Engineer: The target is a 4Fe-4S ferredoxin-type domain-containing protein from the TACK group, with this sequence: MVRVLLKFSKDITSEPITAQVIMEQEALINILTARIDQQGGEMLIEIPSAHAEKVIEAFRKRGVIVEPHKPVVVDKENCINCGACFSLCPVNAIKFNEDFSVAFNDEKCLGSACRLCVDACPVRAIKVNE

The starting design is an 81-residue minibinder: GSSHSHSYFSEEVIERIVRTNGRLMRERAGNLEGFERYLRRMERKLRRRARRSPLLRRLLREVRRMLREVRREIRRRRAAQ

How does it sit?

Analyst: Three helices and an N-terminal loop meet the target. Helix 1 lies across target C82, A84, L88 and F96, helix 2 covers I80 and F100, and helix 3 reaches P122. The structures are models, so every effect on binding is a prediction, not a measurement.

Engineer: The first trial changes the binder's L to F at position 24 and L to Q at 59. The leucines touch target F96 and P122, respectively.

Analyst: The modelled interaction gets far weaker, with no reliable pose. Phenylalanine may crowd F96, or polar glutamine may suit proline's ring poorly.

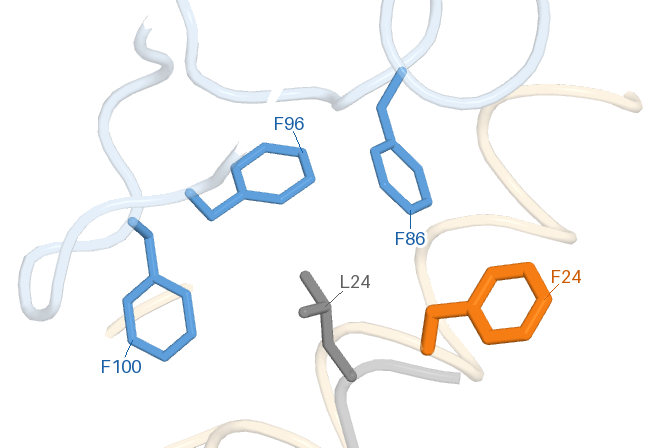
L to F at 24 near target F96 and F100, with the old side chain gray, the new orange and the target blue. Each close-up shows one of several predicted models, with close polar atoms joined by dashes; the description keeps to bonds found in a majority of the models.

Engineer: Next, K to I at 45 and L to F at 46. Both original residues contact target I80, and K45 hydrogen-bonds to the target's C79 backbone.

Analyst: The calculation strongly disfavors the pair and finds no convincing placement. Isoleucine cannot donate that hydrogen bond, and phenylalanine may be too bulky. Either could be responsible.

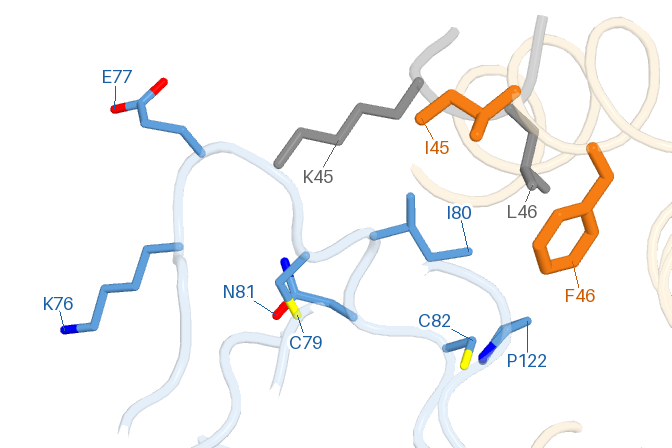
K to I at 45 and L to F at 46, near target C79 and I80.

Engineer: What about L to Y at 56, where leucine rests against target P122?

Analyst: This is predicted to diminish binding sharply, leaving the pose uncertain. The spot probably lacks room for a long, rigid ring with a polar tip.

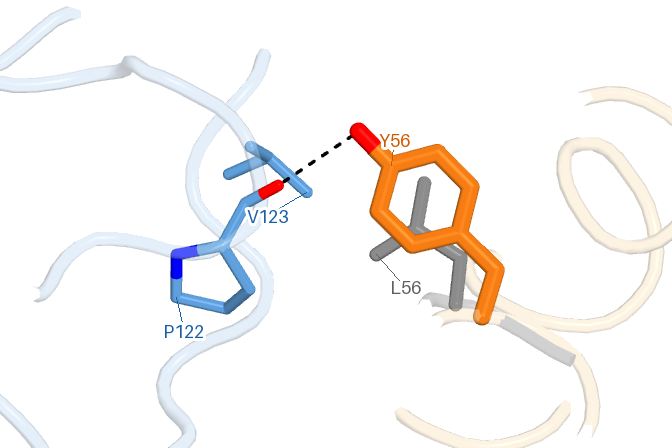
L to Y at 56, beside target P122 and V123.

Engineer: And R to W at 28? Arginine lies along target F100.

Analyst: The predicted effect is negative. Tryptophan touches F100 and E98, and the binder's loop gains backbone hydrogen bonds, but binder R49 loses its bond to target E77. A flexible, positive side chain may better suit the acidic E98 and D99 nearby.

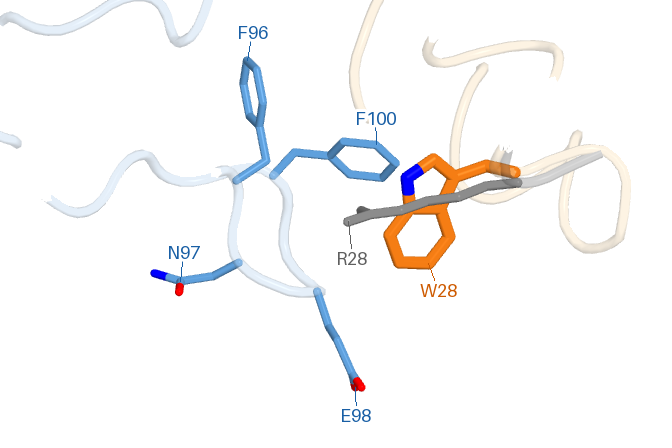
R to W at 28, near target E98 and F100.

Engineer: Now Y to A at 38 with L to I at 67. Tyrosine touches target N81 and F100 and hydrogen-bonds to N81's backbone. L67 has no lasting target contact.

Analyst: The calculation favors this, and both edits enter the current lead. Alanine keeps only F100, while I67 stays off the interface. Binder I14 gains target P122, and R49 gains V123. A small, helix-friendly residue may let the binder settle better, though neither edit is isolated.

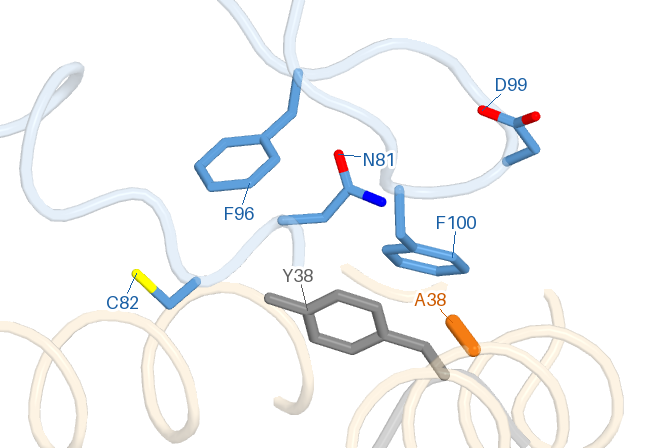
Y to A at 38, near target N81 and F100.

Engineer: On that lead, take I to Y at 17 and A to F at 38. I17 meets target A84 and L88, and A38 meets F100.

Analyst: The modelled interaction hardly changes, so the lead stays. Y17 touches S87 and L88, and F38 reaches N81 and F100, while binder R41 loses its bond to target D99. Gains and losses may cancel.

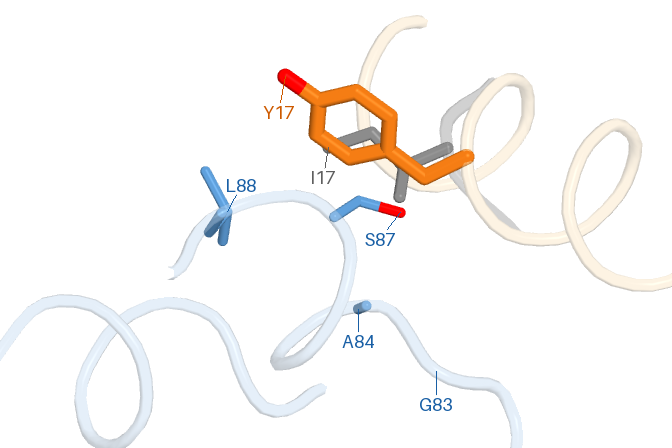
I to Y at 17, beside target A84, S87 and L88.

Engineer: Then H to N at 6 and G to L at 34. The old residues only graze target L116 and F100, respectively.

Analyst: The predicted effect is neutral. N6 makes no persistent contact, and L34 lies against D99 and F100. Extra contact at this edge apparently adds little.

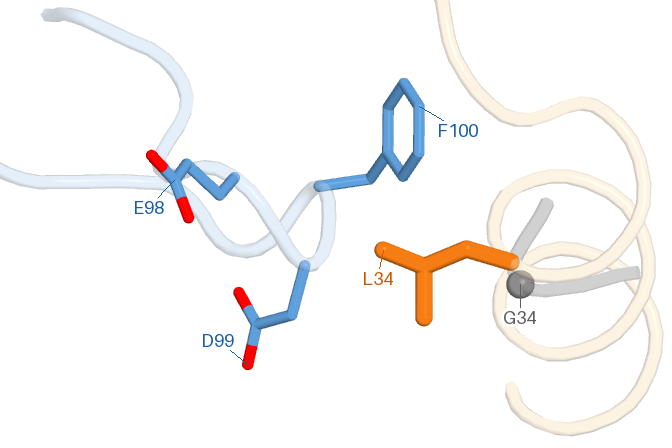
G to L at 34, near target D99 and F100.

Engineer: What about L to M at 56 and L to V at 59? Both leucines touch target P122, and L56 also touches V123.

Analyst: This is expected to be a much weaker binder, without a dependable pose. Both replacements are hydrophobic, which suggests that shape matters here too, at one position or both.

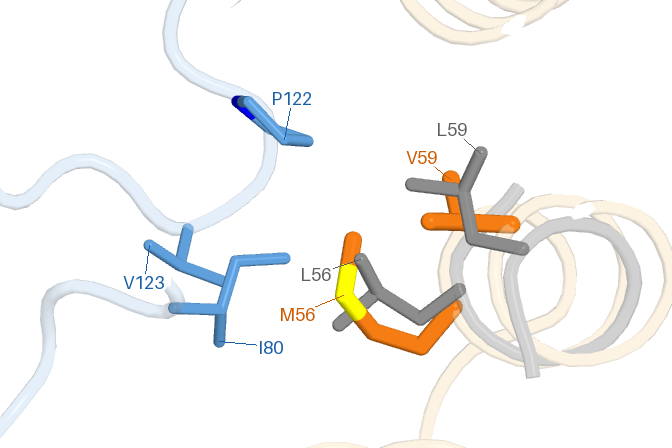
L to M at 56 and L to V at 59, around target P122 and V123.

Engineer: In the loop, F to L at 9? Phenylalanine contacts target L88, L116, D119 and A120.

Analyst: Predicted binding stays level. Leucine keeps those contacts except L116, so an aromatic ring seems dispensable.

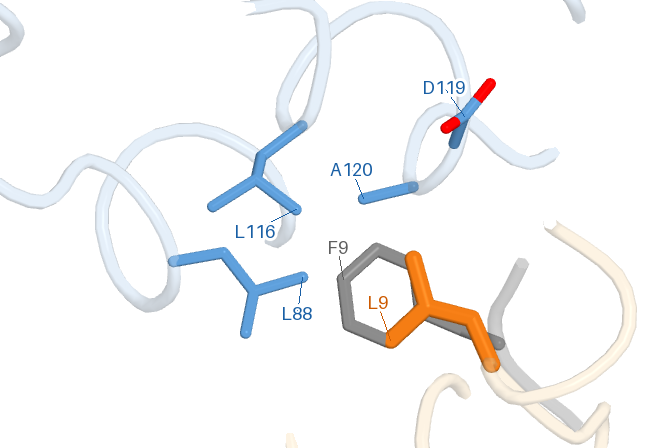
F to L at 9, among target L88, L116, D119 and A120.

Engineer: Next, E to V at 15 and M to R at 25. E15 has no regular target contact, while M25 touches target F96 and F100.

Analyst: The calculation shows no real preference. V15 stays off the interface. R25 keeps F96 and trades F100 for a hydrogen bond to N81's backbone, plausibly an even exchange.

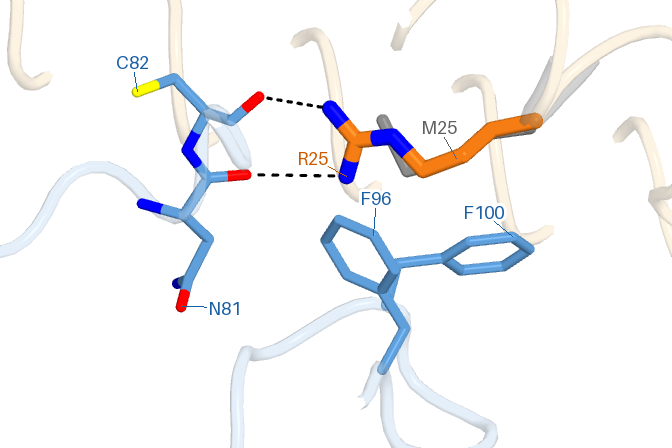
M to R at 25, near target N81, F96 and F100.

Engineer: And K to L at 45 with L to Y at 56? K45 touches target I80 and bonds to the K76 and C79 backbones. L56 meets P122 and V123.

Analyst: The predicted effect is strongly negative, and no trustworthy pose emerges. Leucine cannot make lysine's hydrogen bonds, but Y56 alone was enough for such a drop in the starting design, so this says little about position 45.

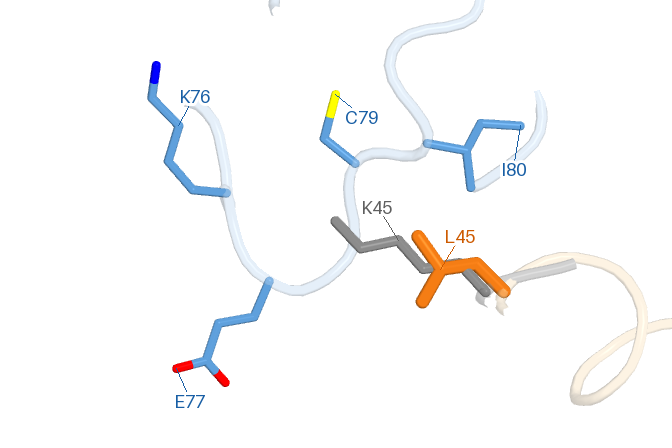
K to L at 45, near target K76, C79 and I80.

Engineer: Now M to R at 42 and L to N at 46. Both old side chains cover target I80, and M42 also reaches C82.

Analyst: The modelled interaction becomes much weaker, with the placement unresolved. Burying charged or polar groups against this nonpolar patch is probably costly, though the edits cannot be separated.

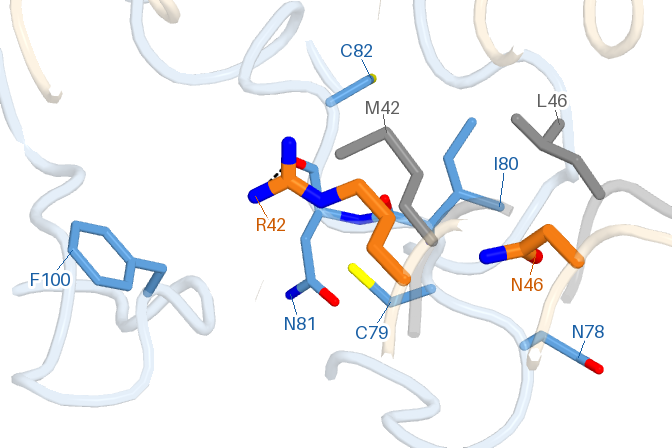
M to R at 42 and L to N at 46, around target I80 and C82.

Engineer: What about A to I at 38, where alanine touches target F100?

Analyst: The calculation disfavors it. Isoleucine still meets F100, but binder A29 and F35 lose that contact, and I14 loses target P122. Its branch close to the backbone may disturb the helix's fit.

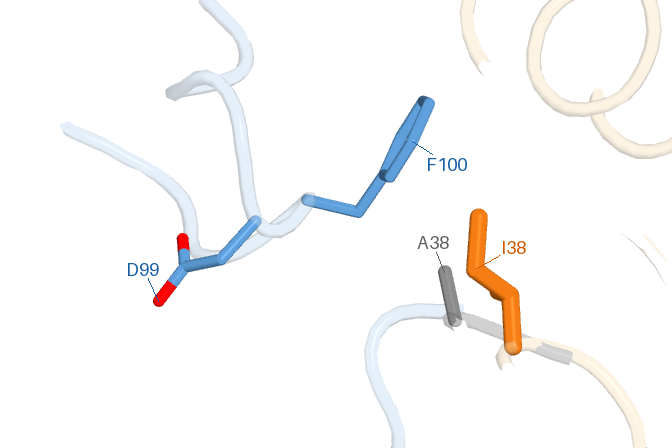
A to I at 38, beside target D99 and F100.

Engineer: And A to V at 38, replacing the same contact with target F100?

Analyst: This too is predicted to diminish binding. Valine keeps F100, but I14 again loses P122, and R41 its bond to D99. The larger phenylalanine was tolerated, albeit with another edit, so the branching that valine and isoleucine share is a likelier cause than size.

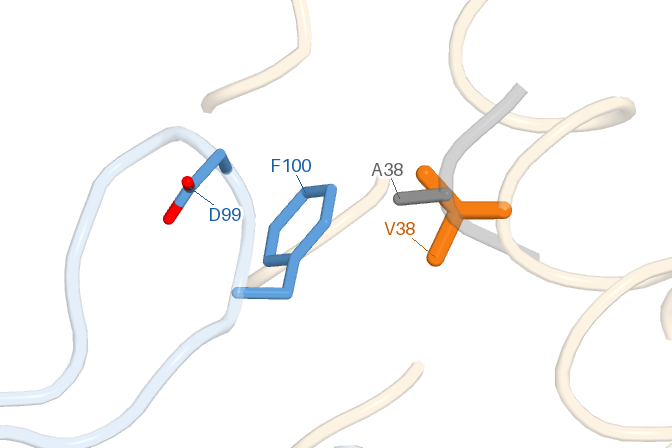
A to V at 38, beside target D99 and F100.

Engineer: Then S to Y at 7 and I to M at 14. S7 brushes target D119, and I14 contacts A120 and P122.

Analyst: A weaker binder is expected. Y7 still only skims D119, and M14 keeps just P122. Binder F9 loses target L116 and D119, and I17 loses L88, suggesting that the pair loosens this end of the interface.

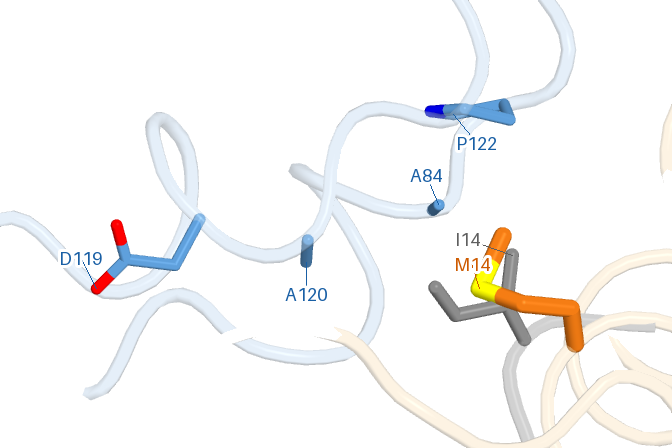
I to M at 14, near target A120 and P122.

Engineer: What about S to N at 7, again replacing that faint contact with target D119?

Analyst: The predicted effect is negligible. Asparagine has no sustained target contact, so exchanging small polar side chains here seems to matter little.

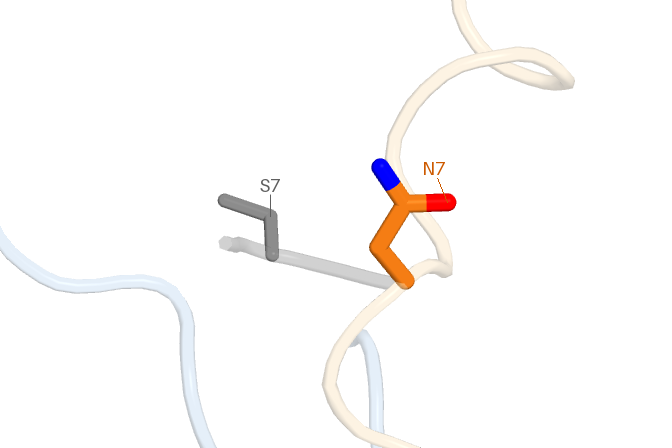
S to N at 7, with the old binder overlaid on the new pose and no target residue close enough to draw.

Engineer: And F to Y at 35? Phenylalanine sits against target F100.

Analyst: This is predicted to boost binding, and it becomes the current lead. Tyrosine keeps F100 while the pose shifts. Binder F9 leaves target L88 and L116, meets P122 and makes a backbone hydrogen bond with D119, and R16 bonds to the target's S87 backbone. The new hydroxyl shows no bond to the target, so the benefit may be indirect.

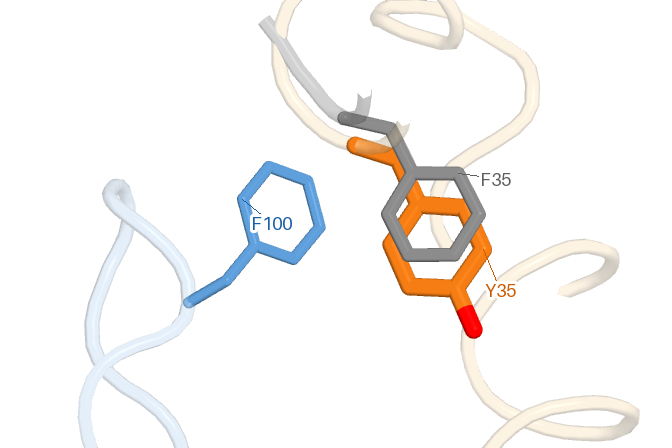
F to Y at 35, beside target F100.

Engineer: Which design is best overall?

Analyst: That one, carrying F to Y at 35, Y to A at 38 and L to I at 67. It has a confidently modelled interface and is expected to be a far stronger binder than the start.

Its sequence is: GSSHSHSYFSEEVIERIVRTNGRLMRERAGNLEGYERALRRMERKLRRRARRSPLLRRLLREVRRMIREVRREIRRRRAAQ

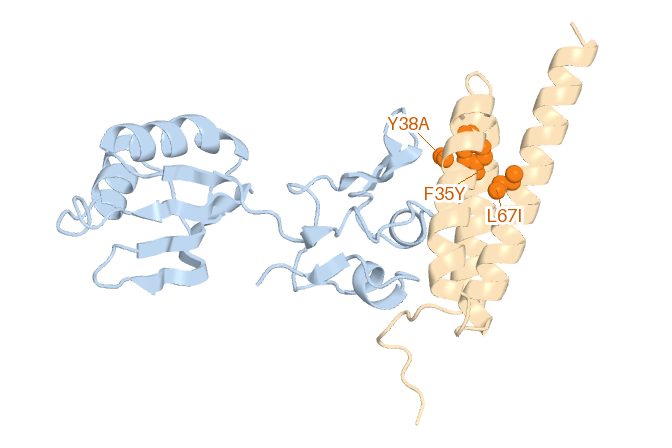
The final complex, with the target pale blue, the binder pale orange and the changed side chains as orange spheres.

Engineer: So what does this target want from a binder?

Analyst: The predictions favor well-fitted nonpolar side chains: binder M42 and L46 over target I80, L56 and L59 on P122, I17 by C82 and A84, and L24 on F96. Around target F100, they favor tyrosine at 35, alanine at 38 and arginine at 28.

Hydrogen bonds surround that core, often to the target's backbone: binder R16 to S87, N21 to C82, R28 to F96 and N97, and K45 to E77 and C79. R49 bonds to N78, and the binder's loop pairs with D119 and A120, with F9 or leucine both tolerated in an earlier lead.

The calculations argue against tyrosine at 56, tryptophan at 28, and valine or isoleucine at 38. They also warn against adding bulk or polarity over I80 and P122, or removing K45's bonding group, though much of that evidence comes from paired edits.